Client: A tryptophan sits in a loop of my target, a DUF5648 domain-containing protein from Aspergillaceae, and my binder is a nanobody.

The target is: MVKYSNLFALITAAFGVTAAAAPTTSPSTPQPIVSLYRAFNPRIHDHFYTTNLAEYTNAVQNLGYSAEQTACRIHSTEQWATVPLYRLYSGSRTDHFYTTSAAERDSALQNSGYSDEGIAGYIYPADSSLRLPGLTPLYRLYSQQVMDHFFTVSQAERDNTIGRLGYYDEGIAGYVFPPE

The starting design is: QVQLQESGGGLVMTGGSLRLSCAVSGRNFRLEGAAWFRQAPGKEREFVSGMRWDSGKIYSADSVKDRFTISRDKTKNTVYLQMNSLKPEDTAVYYCAAGVTSLRNSSPDAPITYYWGQGTQVTVSS

Computed backbone of the complex, before any changes:
Amino acid sequence: MVKYSNLFALITAAFGVTAAAAPTTSPSTPQPIVSLYRAFNPRIHDHFYTTNLAEYTNAVQNLGYSAEQTACRIHSTEQWATVPLYRLYSGSRTDHFYTTSAAERDSALQNSGYSDEGIAGYIYPADSSLRLPGLTPLYRLYSQQVMDHFFTVSQAERDNTIGRLGYYDEGIAGYVFPPE
Amino acid sequence: QVQLQESGGGLVMTGGSLRLSCAVSGRNFRLEGAAWFRQAPGKEREFVSGMRWDSGKIYSADSVKDRFTISRDKTKNTVYLQMNSLKPEDTAVYYCAAGVTSLRNSSPDAPITYYWGQGTQVTVSS
């Protein structure tokens, strides 16, 4: 492709100020990206994830959950190539379950006693190799013994949960941004 | 299978304009979304603007949303970036990206595959 040829450099000087520029550029990350908070209730053995700080605070203050580290960052609204991360809950299993699969969601609703709790956020699908800057796998793990789904971006946490806590590796739920 | 061909980069003075194009070609694909990213020297590649293909819904980084406009031509499978009021900090290699599904997979869970273009240099002289 032939582009416009040489242009003379334009020199513009602001009067009177010579200071080393602090790094003040806003990061141009895909927006909006928000924290996905993680909490754990040891009495019912349930991991709970939400981007909604008020919901998280209520779970921790009133519903028996303990705050844990932020799980990751995800989009709060649909982006150019994201899919919904559905949230489901079963009172009989005391389990929050998250999936991007509409088929898996529908089966859980129809066959496994889960209730639909809407969309937790928007993430990039697990089924393609992604070279988008800053994305990392969100691993999904499940224990049939305690009926708990656990999600983490940490390989160390995943490996410990499989090896020491007896969870099964259910693969990558999707691609997300790591916590701050 | 799917190829992205970028064009429209070059050298421009501060305050000027450029229009980038990215043509998506291939067989048996449905375009789900397209986006522009950029990478300045010594920095990470960053999102600029993107759109959902069918609905036309647009997403833009705050730093460019008043100056850059993404658009598309559905008949040519081409995404555009109109860049106005260019600043030296807009200097970067600009990449298009596309998310596609196979026309041979009608599942609502059909996988999305992402493709990148080779990049086109934009240089804004101060």

Consultant: That is target W80, numbering each chain sequentially rather than by an antibody scheme. The nanobody meets it with framework and CDR residues, while CDR2 also reaches target E78 and CDR3 reaches target S101 and D127. All the structures and binding changes here are computed, not measured.

Client: Swaps are always in the binder, and each candidate builds on the reference, the best design so far. What about E32K with S55T, in CDR1 and CDR2? Neither old residue holds a steady target contact.

Consultant: This candidate scores above the start and becomes the reference. The new residues make no steady contact either, the pose shifts, and binder W116 leaves target L132. The contacts don't explain the gain.

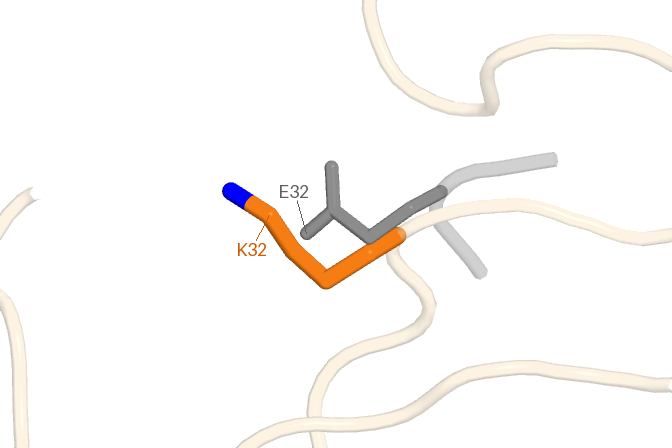
E32K, with no target residue near enough to draw; close-ups show old side chains in gray, new ones in orange and target residues in blue. The close-ups each come from a single predicted structure, whose polar contacts are dashed; the text counts only contacts that most of the models share.

Client: And A35D with P111V? The CDR1 alanine rests against target W80, the CDR3 proline against target D127.

Consultant: Predicted affinity falls sharply, and no reliable pose emerges. Burying a carboxylate against the tryptophan would be costly, though the proline's loss could also matter.

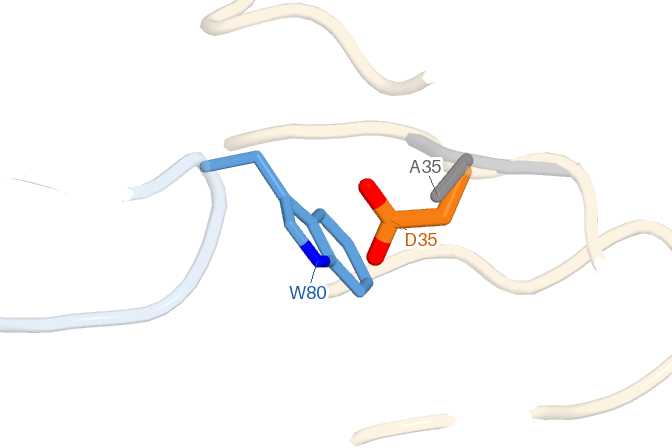
A35D laid onto the earlier pose, beside target W80.

Client: Y59 in CDR2 hydrogen-bonds to target E78 and lies against E78, Q79 and W80. What does Y59K do?

Consultant: It ranks far worse, with no dependable placement on the target. Lysine might pair with a glutamate, but its flexible chain probably cannot replace the ring's broad packing surface.

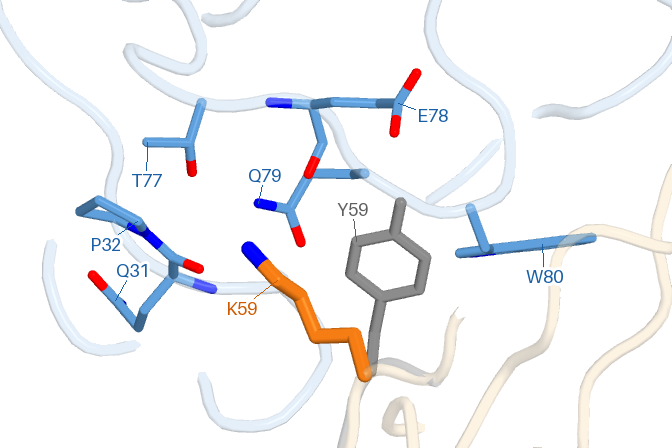
Y59K laid onto the earlier pose, near target E78, Q79 and W80.

Client: How about G50R, where the CDR2 glycine just grazes target W80?

Consultant: That swap is predicted to be very harmful, and the binding arrangement becomes uncertain. The glycine's value may be the room it leaves for the tryptophan, which arginine would crowd.

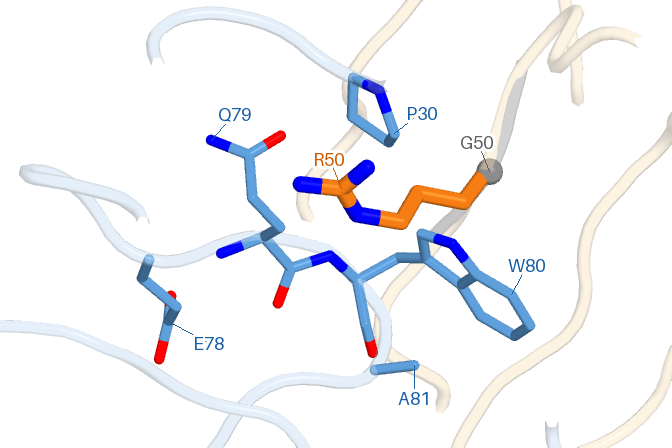
G50R laid onto the earlier pose, near target E78, Q79, W80 and A81.

Client: Take Y59F with D109I. The tyrosine bonds to target E78. The CDR3 aspartate touches target S101 and hydrogen-bonds to it and to the backbone of target A102 and A103.

Consultant: The pair scores below the reference. F59 keeps the ring's packing without the hydrogen bond, and I109 only brushes target D127. The pose shifts, parting binder E46 and F47 from target S28 and P30. Both swaps remove polar bonds, so either could be responsible.

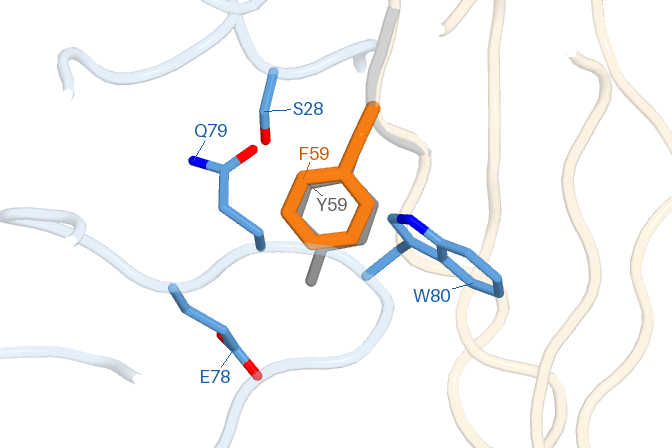
Y59F, with the old binder laid onto the new pose, near target E78, Q79 and W80.

Client: G33 in CDR1 makes only faint contact with target W80. What happens with G33S?

Consultant: Predicted affinity rises, so the serine joins the reference. It now packs against W80, and binder R52 gains a hydrogen bond to that residue's backbone. A small side chain seems to fill spare space beside the ring.

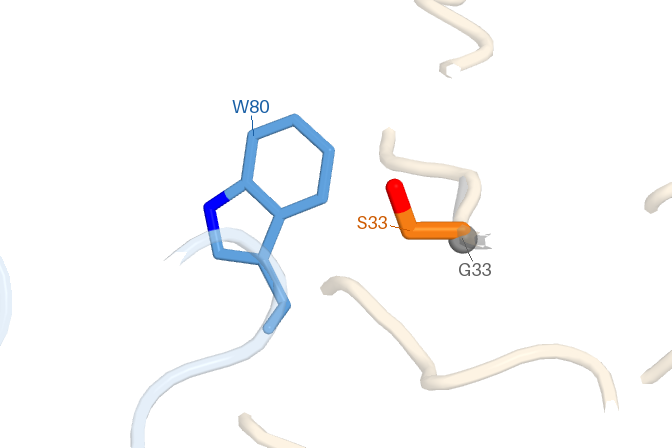
G33S beside target W80.

Client: What about G50E with P111V? In this reference, the glycine lightly touches target W80 and the proline lightly touches target D127.

Consultant: They rank far worse, and the nanobody finds no convincing pose. Glutamate, like arginine, may be too large and charged for position 50, although the valine's share is unknown.

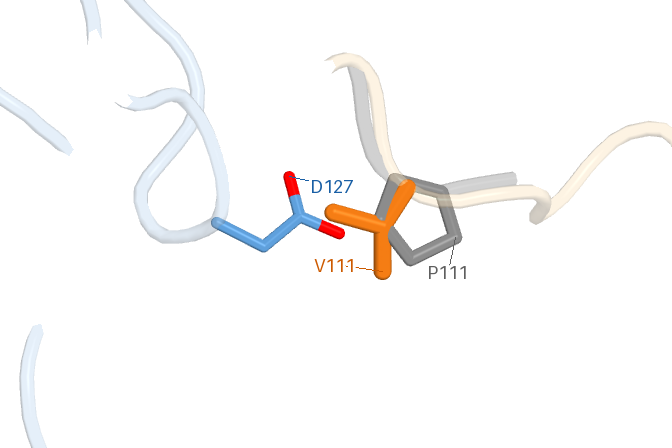
P111V laid onto the earlier pose, beside target D127.

Client: M51 in CDR2 hardly reaches target W80. How does M51G fare?

Consultant: It is predicted to be harmful. G51 has no steady contact, and R52 loses its bond to the W80 backbone, even as binder W116 picks up target L130. The methionine may support the loop that positions R52.

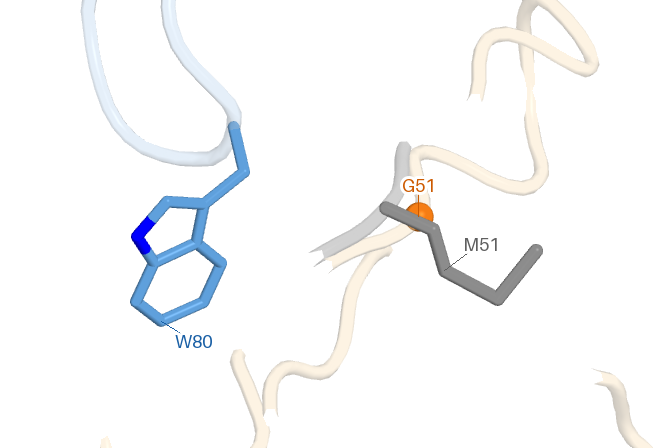
M51G near target W80.

Client: Suppose G50A comes with D109Y, changing the glycine by target W80 and the aspartate bonded to target S101, A102 and A103.

Consultant: Predicted affinity drops steeply. A50 packs against W80 and Y109 against A102, but the aspartate's hydrogen bonds vanish, the pose moves, and binder Y59 loses its bond to target E78. The added packing apparently cannot repay those losses, whichever swap drives them.

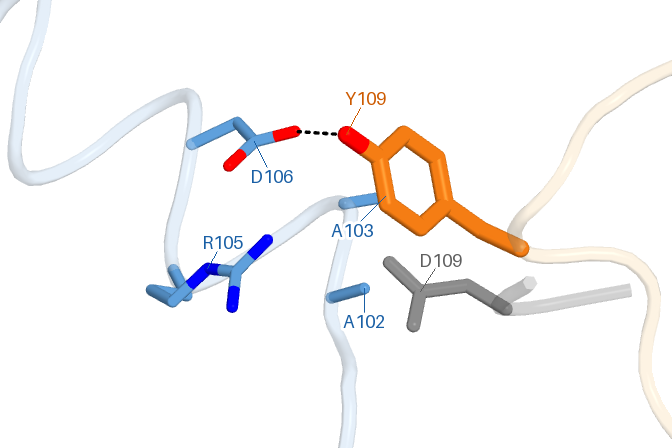
D109Y, with the old binder laid onto the new pose, near target A102, A103, R105 and D106.

Client: What of R52Y with K57L, both in CDR2? The arginine packs against target E78 and W80, forms a salt bridge with E78, and bonds to the backbone of target Q79, W80 and T82. The lysine skims E78.

Consultant: This scores far below the reference. Y52 still packs there and hydrogen-bonds to E78 and the backbone of target Q79 and A81, while L57 meets target P27. Binder A34 and M51 gain backbone bonds to W80, and binder E44 reaches target P133. However, the salt bridge is gone, and D109 lets go of target S101 and A102. Removing positive charge near E78 is a plausible cause, and both swaps do that.

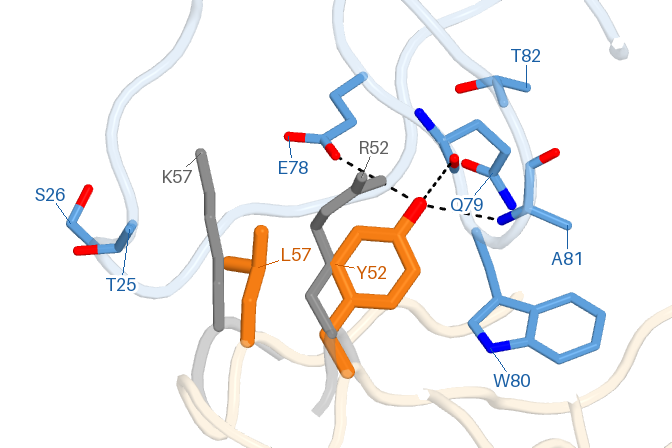
R52Y and K57L, with nearby target residues including E78, Q79, W80, A81 and T82.

Client: Binder S102 and N105 in CDR3 have no lasting target contact. What about S102P with N105D?

Consultant: Together they are predicted to be harmless, ranking about level, so the reference stands. Neither new residue engages the target steadily. R52 loses its bond to the W80 backbone, so that bond alone seems not to decide the ranking.

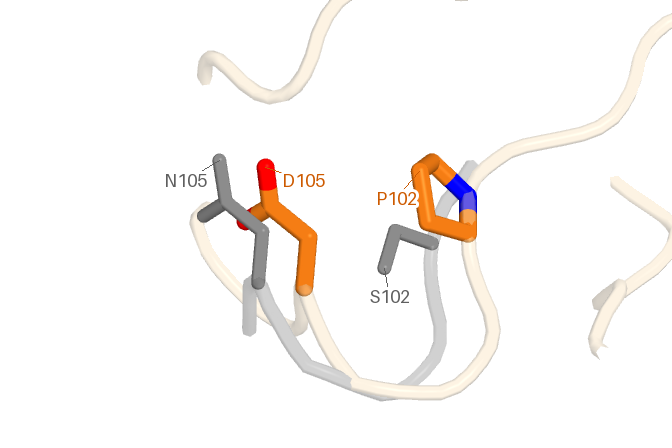
S102P and N105D, with no target residue close enough to draw.

Client: And D109G with I112Y? The aspartate bonds to target S101, A102 and A103, and the CDR3 isoleucine grazes target D127, S128 and S129.

Consultant: The candidate ranks far worse. The pose shifts, G109 holds nothing steadily, and Y112 merely grazes the same residues. Losing the aspartate's bonds is the likelier cause, though it isn't isolated.

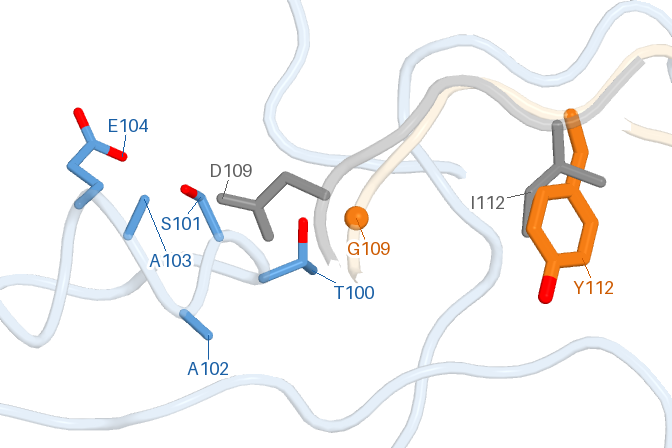
D109G and I112Y, with target T100, S101, A102, A103 and E104.

Client: In CDR1, A34 just touches target W80 and A35 packs against it. What do A34L and A35R do together?

Consultant: They are predicted to be severely harmful, leaving no trustworthy pose. The added bulk probably takes space the tryptophan needs, or disturbs the nanobody's own packing.

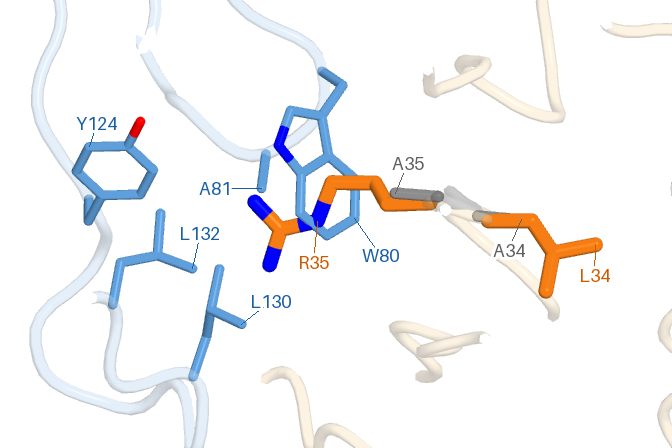
A35R and A34L laid onto the earlier pose, near target W80, A81, L130 and L132.

Client: How about A35Y with Y59R? Both old residues lie against target W80, and the tyrosine also bonds to target E78.

Consultant: Predicted affinity falls a long way, and the complex has no settled arrangement. Arginine may miss the ring's packing as lysine did, and a tyrosine at 35 may crowd W80.

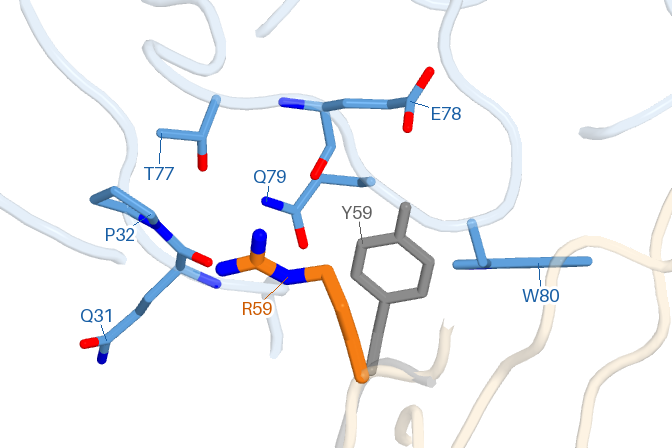
Y59R laid onto the earlier pose, near target E78, Q79 and W80.

Client: What about I58T in CDR2 with S102P in CDR3? Neither old residue is in steady contact with the target.

Consultant: This ranks better, and both swaps enter the reference. Neither new residue makes a steady contact, so the interface offers no clear explanation. Proline may stiffen CDR3, but it came in a neutral pair earlier, and neither swap is tested alone.

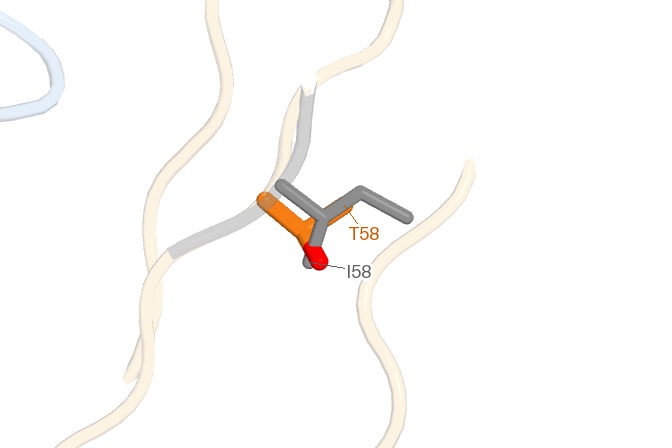
I58T, with no target residue close enough to draw.

Client: Consider G50V with D109T. The glycine skims target W80, while the aspartate packs on target S101 and A102 and keeps its hydrogen bonds there.

Consultant: The pair scores far below the reference, without a credible pose. Valine may crowd W80, and threonine, shorter-reaching and uncharged, is probably a poor substitute for the carboxylate.

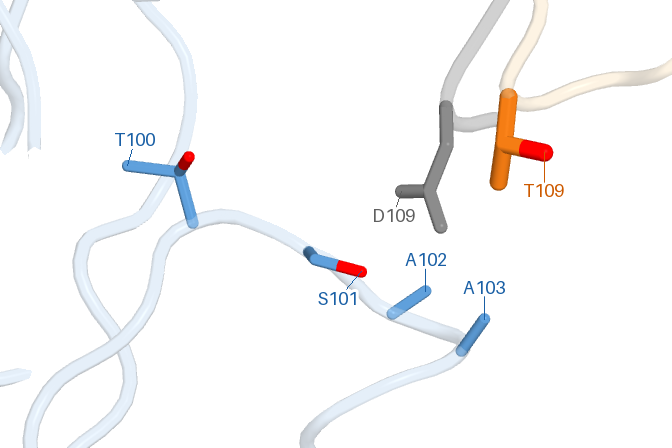
D109T laid onto the earlier pose, near target T100, S101, A102 and A103.

Client: And R52W with I112Q? The arginine has its salt bridge, packing and backbone bonds around target E78 and W80. The isoleucine now shares a backbone-to-backbone hydrogen bond with target S129.

Consultant: That combination ranks far worse. W52 manages just a hydrogen bond to E78, Q112 only brushes target D127 to S129, and D109 again releases S101 and A102. Binder A34 gains a backbone bond to W80, and W116 meets target L130. As with tyrosine, an aromatic ring seems unable to reproduce arginine's charged network, though the other swap may contribute.

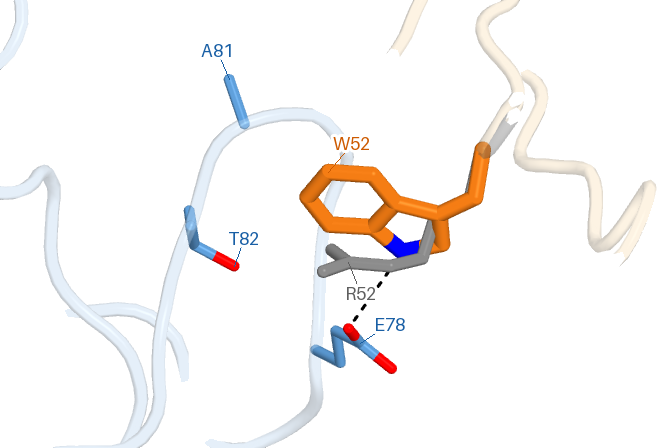
R52W, with the old binder laid onto the new pose, near target E78, A81 and T82.

Client: Which design comes out best overall?

Consultant: The one carrying E32K, G33S, S55T, I58T and S102P. It ranks far better than the start, and its predicted interface is moderately confident.

Its sequence is: QVQLQESGGGLVMTGGSLRLSCAVSGRNFRLKSAAWFRQAPGKEREFVSGMRWDTGKTYSADSVKDRFTISRDKTKNTVYLQMNSLKPEDTAVYYCAAGVTPLRNSSPDAPITYYWGQGTQVTVSS

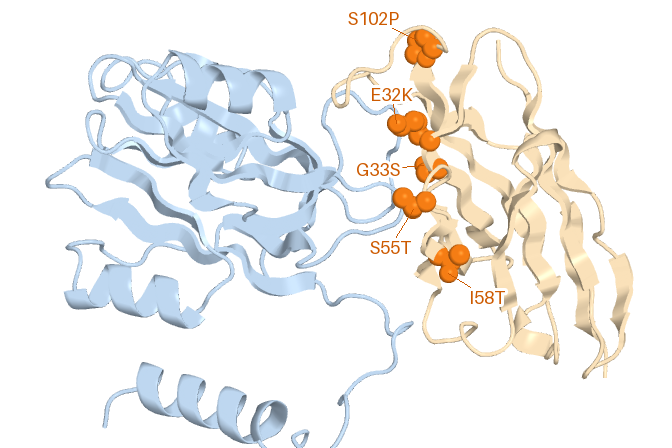
The whole final complex, with the target pale blue, the binder pale orange and side chains that differ from the start as orange spheres.

Client: So what does this target want from a binder?

Consultant: The predictions favor a roomy pocket for target W80, with small residues at binder S33, A35 and G50 and aromatic walls from F37, F47, Y59 and Y114. Serine at 33 is the only gain traced to one swap. Around target E78, they favor R52 for its salt bridge and backbone bonds, supported by M51, and Y59 for its ring and hydroxyl. Binder K57 also pairs with E78 in the final model.

In CDR3, they favor aspartate at 109, bonding to target S101 and the backbone of the helical A102 and A103. Binder P111, I112 and Y114 cover target D127 to L130.

They disfavor bulk or charge at 35 and 50, long basic chains at 59, aromatics at 52 and every tested replacement of D109. Most of that evidence comes from paired swaps, so it is firmest for G50R and Y59K, each tested alone.